# Side-chain replacements in a minibinder against 30S ribosomal protein S30

The target was 30S ribosomal protein S30 from Cellvibrionaceae.

Target sequence: MRSPNAIVYRDIDASQALNHTIHRKLDKLNRFCDQINSSRVVLGTPHQHSNKGKLFRAQIELGIKGQPVILHQDNASLHIAVRDLFKAAERKLKEVSGKRADHGHEKPQLDLGEDLH

Starting binder sequence: DELYNMLLKSFEEDLKKNEKEALYSIFFFADNSKESRELAKKIAKEKLGLSDEEFDKALKEFQ

Predicted structure:
């Protein structure tokens, strides 16, 4: 049995307040789209070496009816990355559930298969 | 209130590390509900001196 909702912190400190907010955001997504079977949020740093400042990565993996949606956002602020992540997820789910074959049905062009290592 | 105490502790820990990130954390929390917003606003006023107007404006820009 897999965990339907999980928040993973990699190389950063966990925050109870952030967990609380992420769970509420996930609950909102679930009410928005009833086809979500599982969700996982991974918070950490990009595994790339390249930036000079601190960057945080927030990634969400949504198990939706045989077609996973994977999105990420990077930002110098972890909370901004998470905010932007859920904004993108909500927009993406509106496309999937509301406009099937319209001009806005673009496949997730997002970095499917980004290595989380 | 357990929620308030959790938020306050988290905010104070964040504030020791990065004031801007602490503000973003509390804004993100404020977006959960009307009650969460009032708690976040209270903490921002008490700990950073933000007026209600400053908080609401900053929250709107965060959202």
């Amino acid at each position: 049995m897999r965990s339907p909702n999980a928040i993973v912190y990699r190389d950063i400190d966990a925050s109870q307040a952030l967990n609380h907010t992420i769970h509420r955001k996930l609950d909102k997504l679930n009410r928005f789209c009833d086809q979500i079977n599982s969700s996982r949020v991974v918070l950490g740093t990009p595994h790339q070496h390249s930036n000079k400042g601190k960057l945080f990565r927030a990634q969400i993996e949504l198990g939706i009816k045989g077609q996973p949606v994977i999105l990420h956002q990077d930002n110098a602020s972890l909370h901004i990355a998470v905010r932007d992540l859920f904004k993108a997820a909500e927009r993406k789910l509106k496309e999937v559930s509301g406009k099937r074959a319209d001009h806005g049905h673009e496949k997730p062009q997002l970095d499917l298969g980004e290595d989380l290592h | 209130d357990e929620l308030y105490n959790m938020l306050l502790k988290s905010f104070e820990e964040d504030l020791k590390k990065n004031e801007k990130e602490a503000l973003y954390s509390i804004f993100f929390f404020a977006d959960n509900s009307k009650e969460s917003r009032e708690l976040a606003k209270k903490i921002a006023k008490e700990k950073l001196g933000l007026s209600d107007e400053e908080f609401d404006k900053a929250l709107k820009e965060f959202q």

All structures and binding outcomes described here were predicted by a model rather than measured.

## Helix 1 and the end of helix 2

The first step, K17E in binder helix 1, was predicted to weaken binding greatly. Binder Lys17 had formed a salt bridge with target Asp13, and the replacement put a negative charge opposite that acid. Repulsion was a plausible cause, although the variant could not be placed on the target with confidence. The starting design remained the parent sequence.

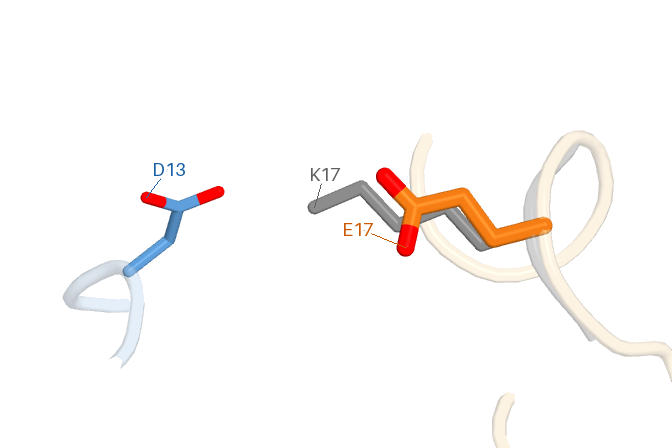
K17E overlaid on the parent pose beside target Asp13, with the old side chain in gray, the new one in orange and the target in blue. The close-ups each come from a single predicted structure, whose polar contacts are dashed; the text counts only contacts that most of the models share.

D31M/N32Y, at the end of helix 2, was far inferior by the score. Binder Asp31 had made a salt bridge with target Lys25, while binder Asn32 had hydrogen-bonded to target Thr21 and rested against Thr21 and Arg24. Methionine removed the charge, and tyrosine put a large ring in place of a small amide. No reliable complex emerged, and this step could not separate the two effects.

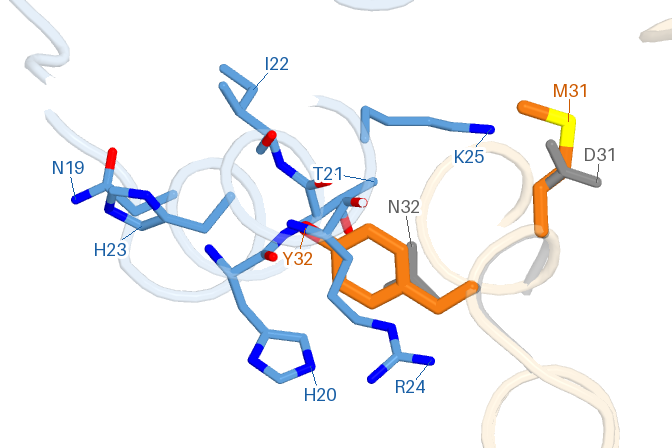
D31M/N32Y overlaid on the parent pose, with target residues Asn19 through Lys25.

F28Y/N32W made the design much less likely to bind, by the model. Binder Phe28 had lain between two target helices, against Leu18, Thr21, Lys25, Val82 and Arg83. A tyrosine hydroxyl may have been costly to bury there, or tryptophan may have been too bulky for the polar site of binder Asn32. The variant's placement was too uncertain to decide between these explanations.

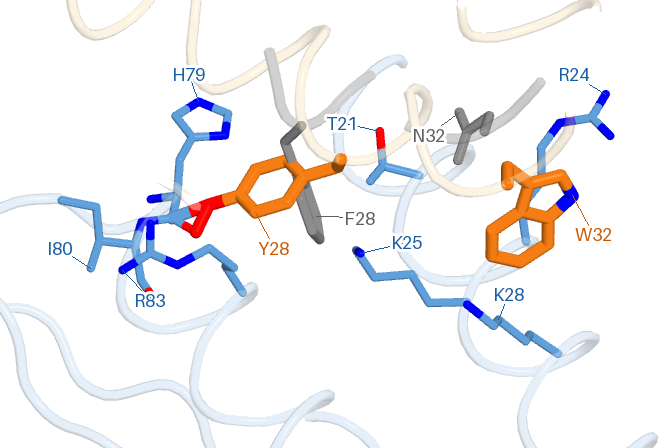
F28Y/N32W with target residues including Thr21, Arg24, Lys25, His79 and Arg83.

Back in helix 1, S10M was expected to hurt badly. Binder Ser10 had formed a hydrogen bond with target Ser15, and the variant had no dependable binding arrangement. Methionine lacks the hydroxyl and needs more room, either of which could have mattered. The parent sequence was still the starting design.

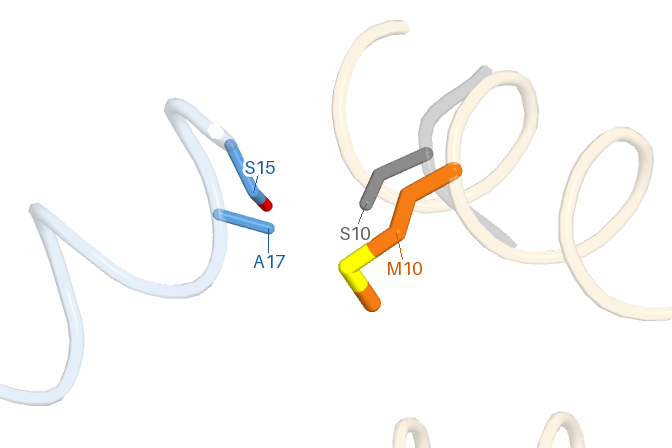
S10M beside target Ser15 and Ala17.

## The middle of helix 2

L7I/S25W was predicted to strengthen binding and became the parent sequence. Binder Ser25 had contacted only target His79, with which it shared a hydrogen bond. Trp25 gave up that bond but spread over target Ala17, Leu18, Thr21 and His79, spanning both helices. In helix 1, binder Ile7 settled against target Ala17, which Leu7 had only grazed. Greater burial of nonpolar surface probably explained the gain, though neither replacement was tested alone.

Other contacts shifted as well. Binder Phe28 reached target Ile22 and made a backbone hydrogen bond to Lys25, and binder Asn32 bonded to the backbone of target Thr21. Binder Ser10 and Lys17 lost their polar links to target Ser15 and Asp13, suggesting that these were dispensable in the new arrangement, and binder Phe29 drew away from target His20.

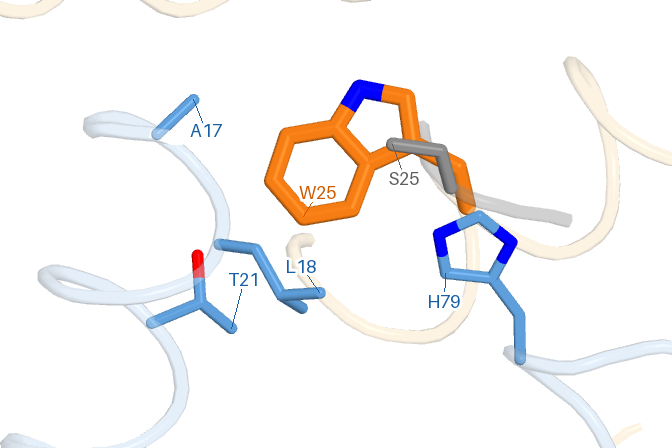
S25W with target Ala17, Leu18, Thr21 and His79.

The next step, F28L, was superior by the score and was carried forward. Binder Phe28 had touched target Leu18, Thr21, Ile22, Lys25, Val82 and Arg83. Leu28 left Leu18, Thr21 and Ile22 but added His79 and kept the rest, including the backbone hydrogen bond to Lys25. A smaller hydrophobic side chain may have fitted better now that the bulky binder Trp25 sat one helical turn away.

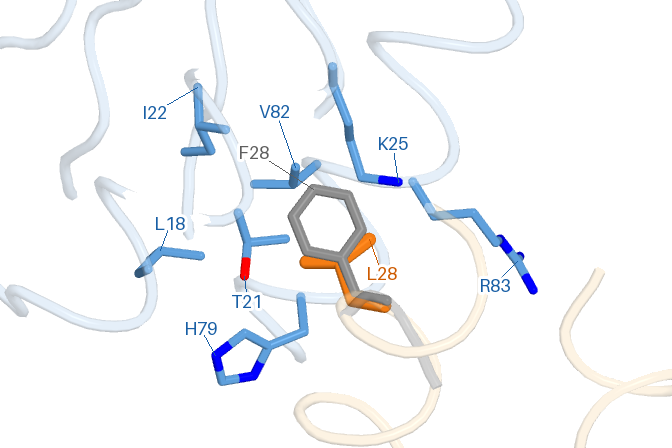
F28L among target Leu18, Thr21, Ile22, Lys25, His79, Val82 and Arg83.

The same replacement one position along, F29L, was predicted to be strongly deleterious. Both phenylalanine and leucine only brushed target His20 and Thr21, so direct contacts did not explain the result. Binder Met6, however, lost its packing against target Ala17 and His20. The ring may therefore have helped hold helix 1 in position, and Phe29 was retained.

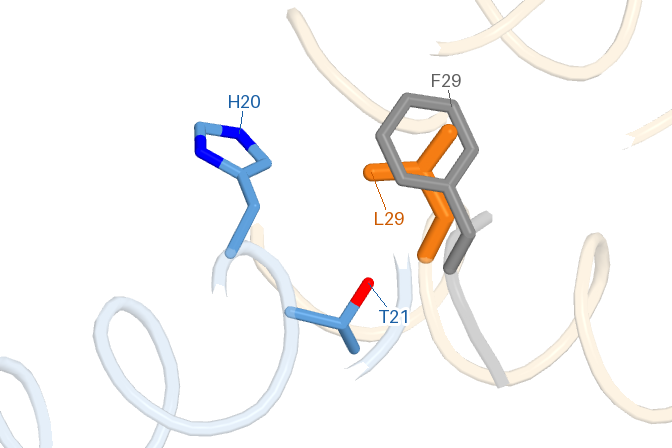
F29L near target His20 and Thr21.

## Helix 2 and the surrounding rim

N32Y, this time on its own, was much inferior to the parent sequence by the score. Binder Asn32 had been hydrogen-bonded to target Lys25 and the backbone of Thr21, and it also lay against Lys25. With tyrosine, the model found no convincing complex. The ring probably could not reproduce the close polar contacts of the short amide.

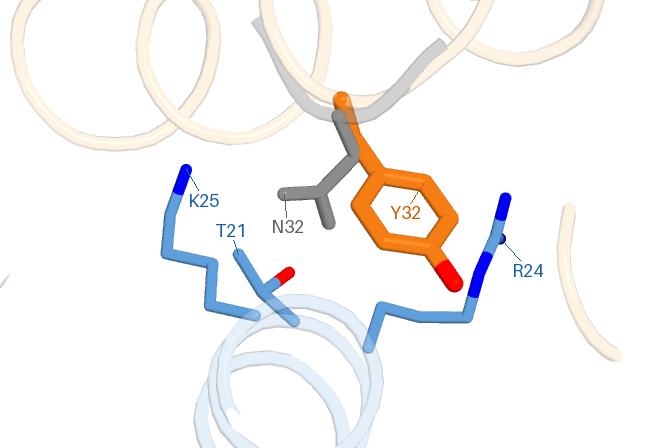
N32Y overlaid on the parent pose, with target Thr21, Arg24 and Lys25.

S33A/F62I was expected to hurt considerably. Binder Ser33, in the loop after helix 2, had made only marginal contact with target Arg24. Binder Phe62, in helix 4, had leaned on target Ile80 and Arg83 and made a backbone hydrogen bond to Arg83. The variant could not be positioned reliably. Losing a flat ring against the arginine was one possible cause, but a disturbed loop could not be excluded.

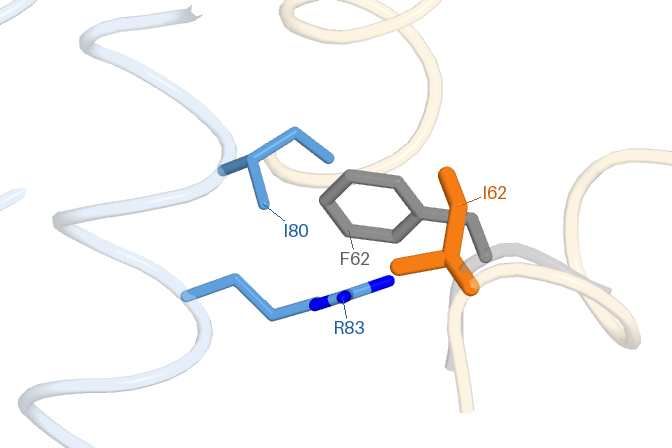
F62I overlaid on the parent pose, with target Ile80 and Arg83.

With Y24N in helix 2, the design was more likely to bind, by the model. Binder Tyr24 had rested against target Ser77 and Ile80. Asn24 kept the Ile80 contact and added a hydrogen bond to Ser77, while binder Glu21 gained one to the backbone of target Leu78. A compact amide appeared to suit this polar spot, where a target loop entered a helix. Y24N joined L7I/S25W/F28L in the parent sequence.

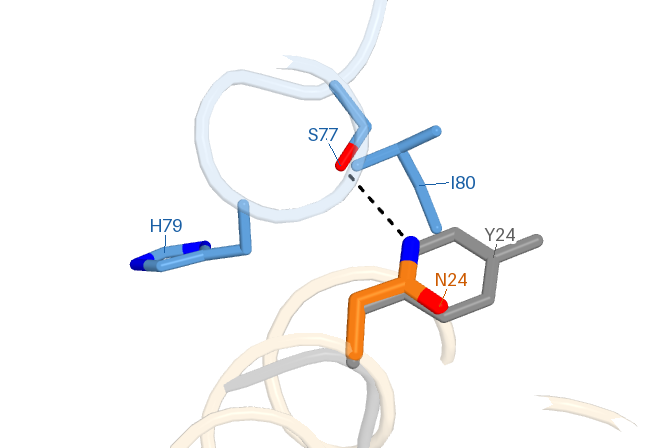
Y24N with target Ser77, His79 and Ile80.

S36Y, in helix 3, was predicted to weaken binding substantially and was dropped. Binder Ser36 had no consistent contact with the target, whereas Tyr36 hydrogen-bonded to target His20 and lay against His20 and Arg24. Binder Leu28 also gained contact with target Thr21. These additions did not explain the outcome, and they showed that extra contacts alone did not make a better design.

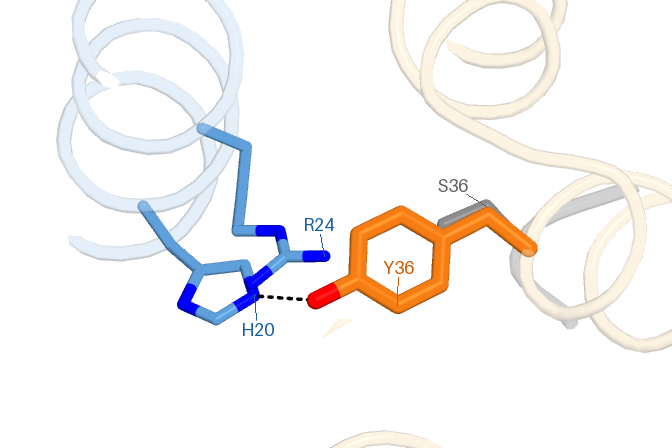
S36Y beside target His20 and Arg24.

## Side chains facing target Lys25

L28E left the design far less likely to bind, by the model. Binder Leu28 had nestled among target Lys25, His79, Val82 and Arg83, and the glutamate variant gave no trustworthy complex. Although lysine and arginine end in positive charges, their stems are nonpolar. Together with Val82, they probably formed a hydrophobic site in which a carboxylate was costly to bury.

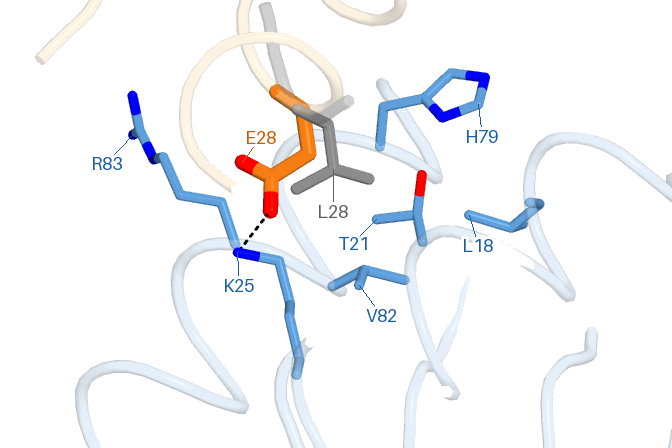
L28E among target Leu18, Thr21, Lys25, His79, Val82 and Arg83.

N32Q was predicted to be highly deleterious. Binder Asn32 had bonded to target Lys25 and the Thr21 backbone while touching Arg24 and Lys25. Gln32 still bonded to target Thr21 and lay against Thr21 and Arg24, but it no longer engaged Lys25. Binder Leu28 picked up a contact with target Thr21. The extra methylene seemed to carry the amide out of the position where it could serve both partners.

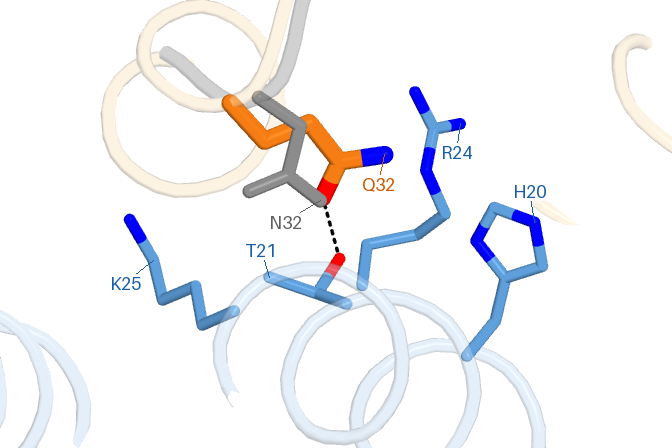
N32Q with target His20, Thr21, Arg24 and Lys25.

N32D was also far inferior by the score. Binder Asp32 formed a salt bridge with target Lys25 and stayed against Arg24, but the hydrogen bond to the Thr21 backbone disappeared. New contacts from binder Leu28 to target Thr21 and from binder Ser33 to target Arg24 did not compensate. Aspartate matches asparagine in size but cannot donate a hydrogen bond to a backbone carbonyl. Taken with the tyrosine and glutamine results, this suggested that the position needed both a short reach and a donor, and Asn32 stayed.

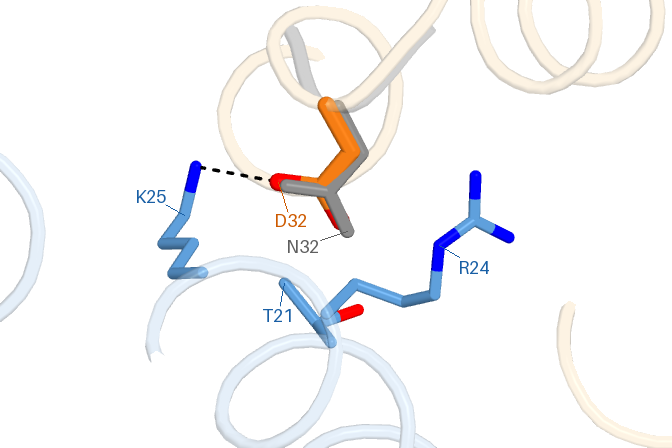
N32D with target Thr21, Arg24 and Lys25.

## Contacts along target Ser77 to Lys87

At the binder's C-terminus, Q63E was expected to hurt, though less severely than the replacements at position 32. Gln63 and Glu63 each made a backbone hydrogen bond to target Lys87, and the added charge produced no salt bridge. The contacts offered no explanation for the decline, and the parent sequence kept glutamine.

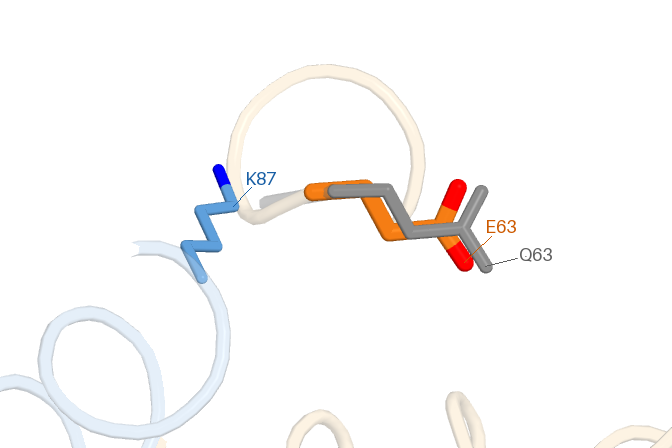
Q63E beside target Lys87.

N24S was predicted to weaken binding sharply. Binder Asn24 had bonded to target Ser77 and touched Ile80, whereas Ser24 only skimmed Ser77, His79 and Ile80. Binder Glu21 also lost its hydrogen bonds to the backbone of target Leu78 and His79. Serine was probably too short to reach a surface that both asparagine and tyrosine had contacted.

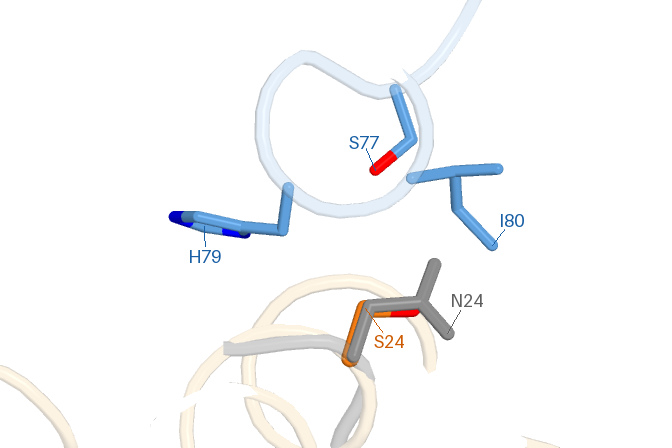
N24S with target Ser77, His79 and Ile80.

L28D/F62Y was predicted to be very deleterious and was not kept. Aspartate put a charge where binder Leu28 had met target Lys25, His79, Val82 and Arg83, while tyrosine added a hydroxyl to the ring that had rested on target Ile80 and Arg83. The model did not settle on a binding mode. The result resembled that of L28E, but the share of each replacement remained unknown.

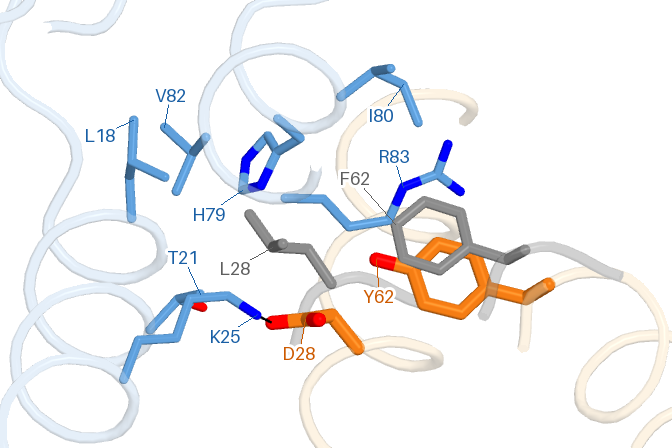
L28D/F62Y with target residues including Lys25, His79, Ile80, Val82 and Arg83.

## The interface as a whole

The best design carried L7I/Y24N/S25W/F28L. It was far superior to the starting design by the score, and its interface was predicted with confidence.

Final binder sequence: DELYNMILKSFEEDLKKNEKEALNWIFLFADNSKESRELAKKIAKEKLGLSDEEFDKALKEFQ

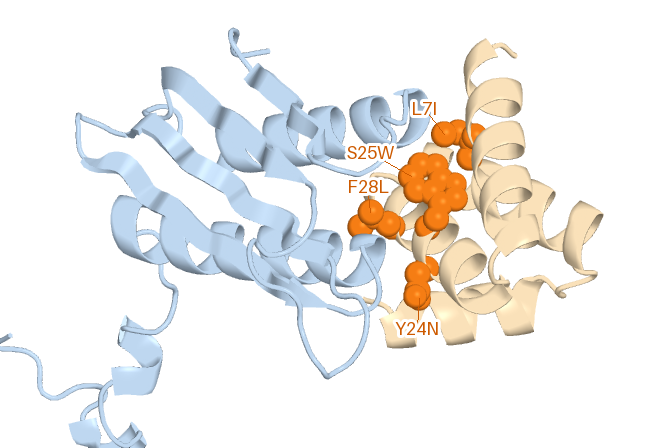
The final complex, with the target in pale blue, the binder in pale orange and the side chains of L7I/Y24N/S25W/F28L as orange spheres.

The predictions favored a binder whose helix 2 laid hydrophobic side chains across two target helices. A large aromatic at binder position 25, introduced together with Ile7, covered target Ala17, Leu18, Thr21 and His79. Beside it, a medium aliphatic residue at position 28 met target Lys25, His79, Val82 and Arg83.

On either side of this center, the predictions favored polar groups of a particular length. Binder Asn24 and Glu21 bonded to the target stretch from Ser77 to His79, binder Asn32 linked target Thr21 and Lys25, and binder Asp31 paired with that lysine. Farther out, binder Leu3 and Met6 covered target His20, with Phe29 apparently supporting Met6. Binder Phe62 lay on target Ile80 and Arg83, and the backbone of binder Gln63 reached target Lys87. Leu3, Met6 and Glu21 were never varied, and Asp31 and Phe62 changed only alongside other residues, so their roles rested mainly on the modelled contacts.

By these predictions, the changes to avoid in the binder were an acid at position 28 or 63, a longer, bulkier or acidic residue at 32, serine at 24, leucine at 29 and tyrosine at 36, along with glutamate at 17 and methionine at 10 in the starting design.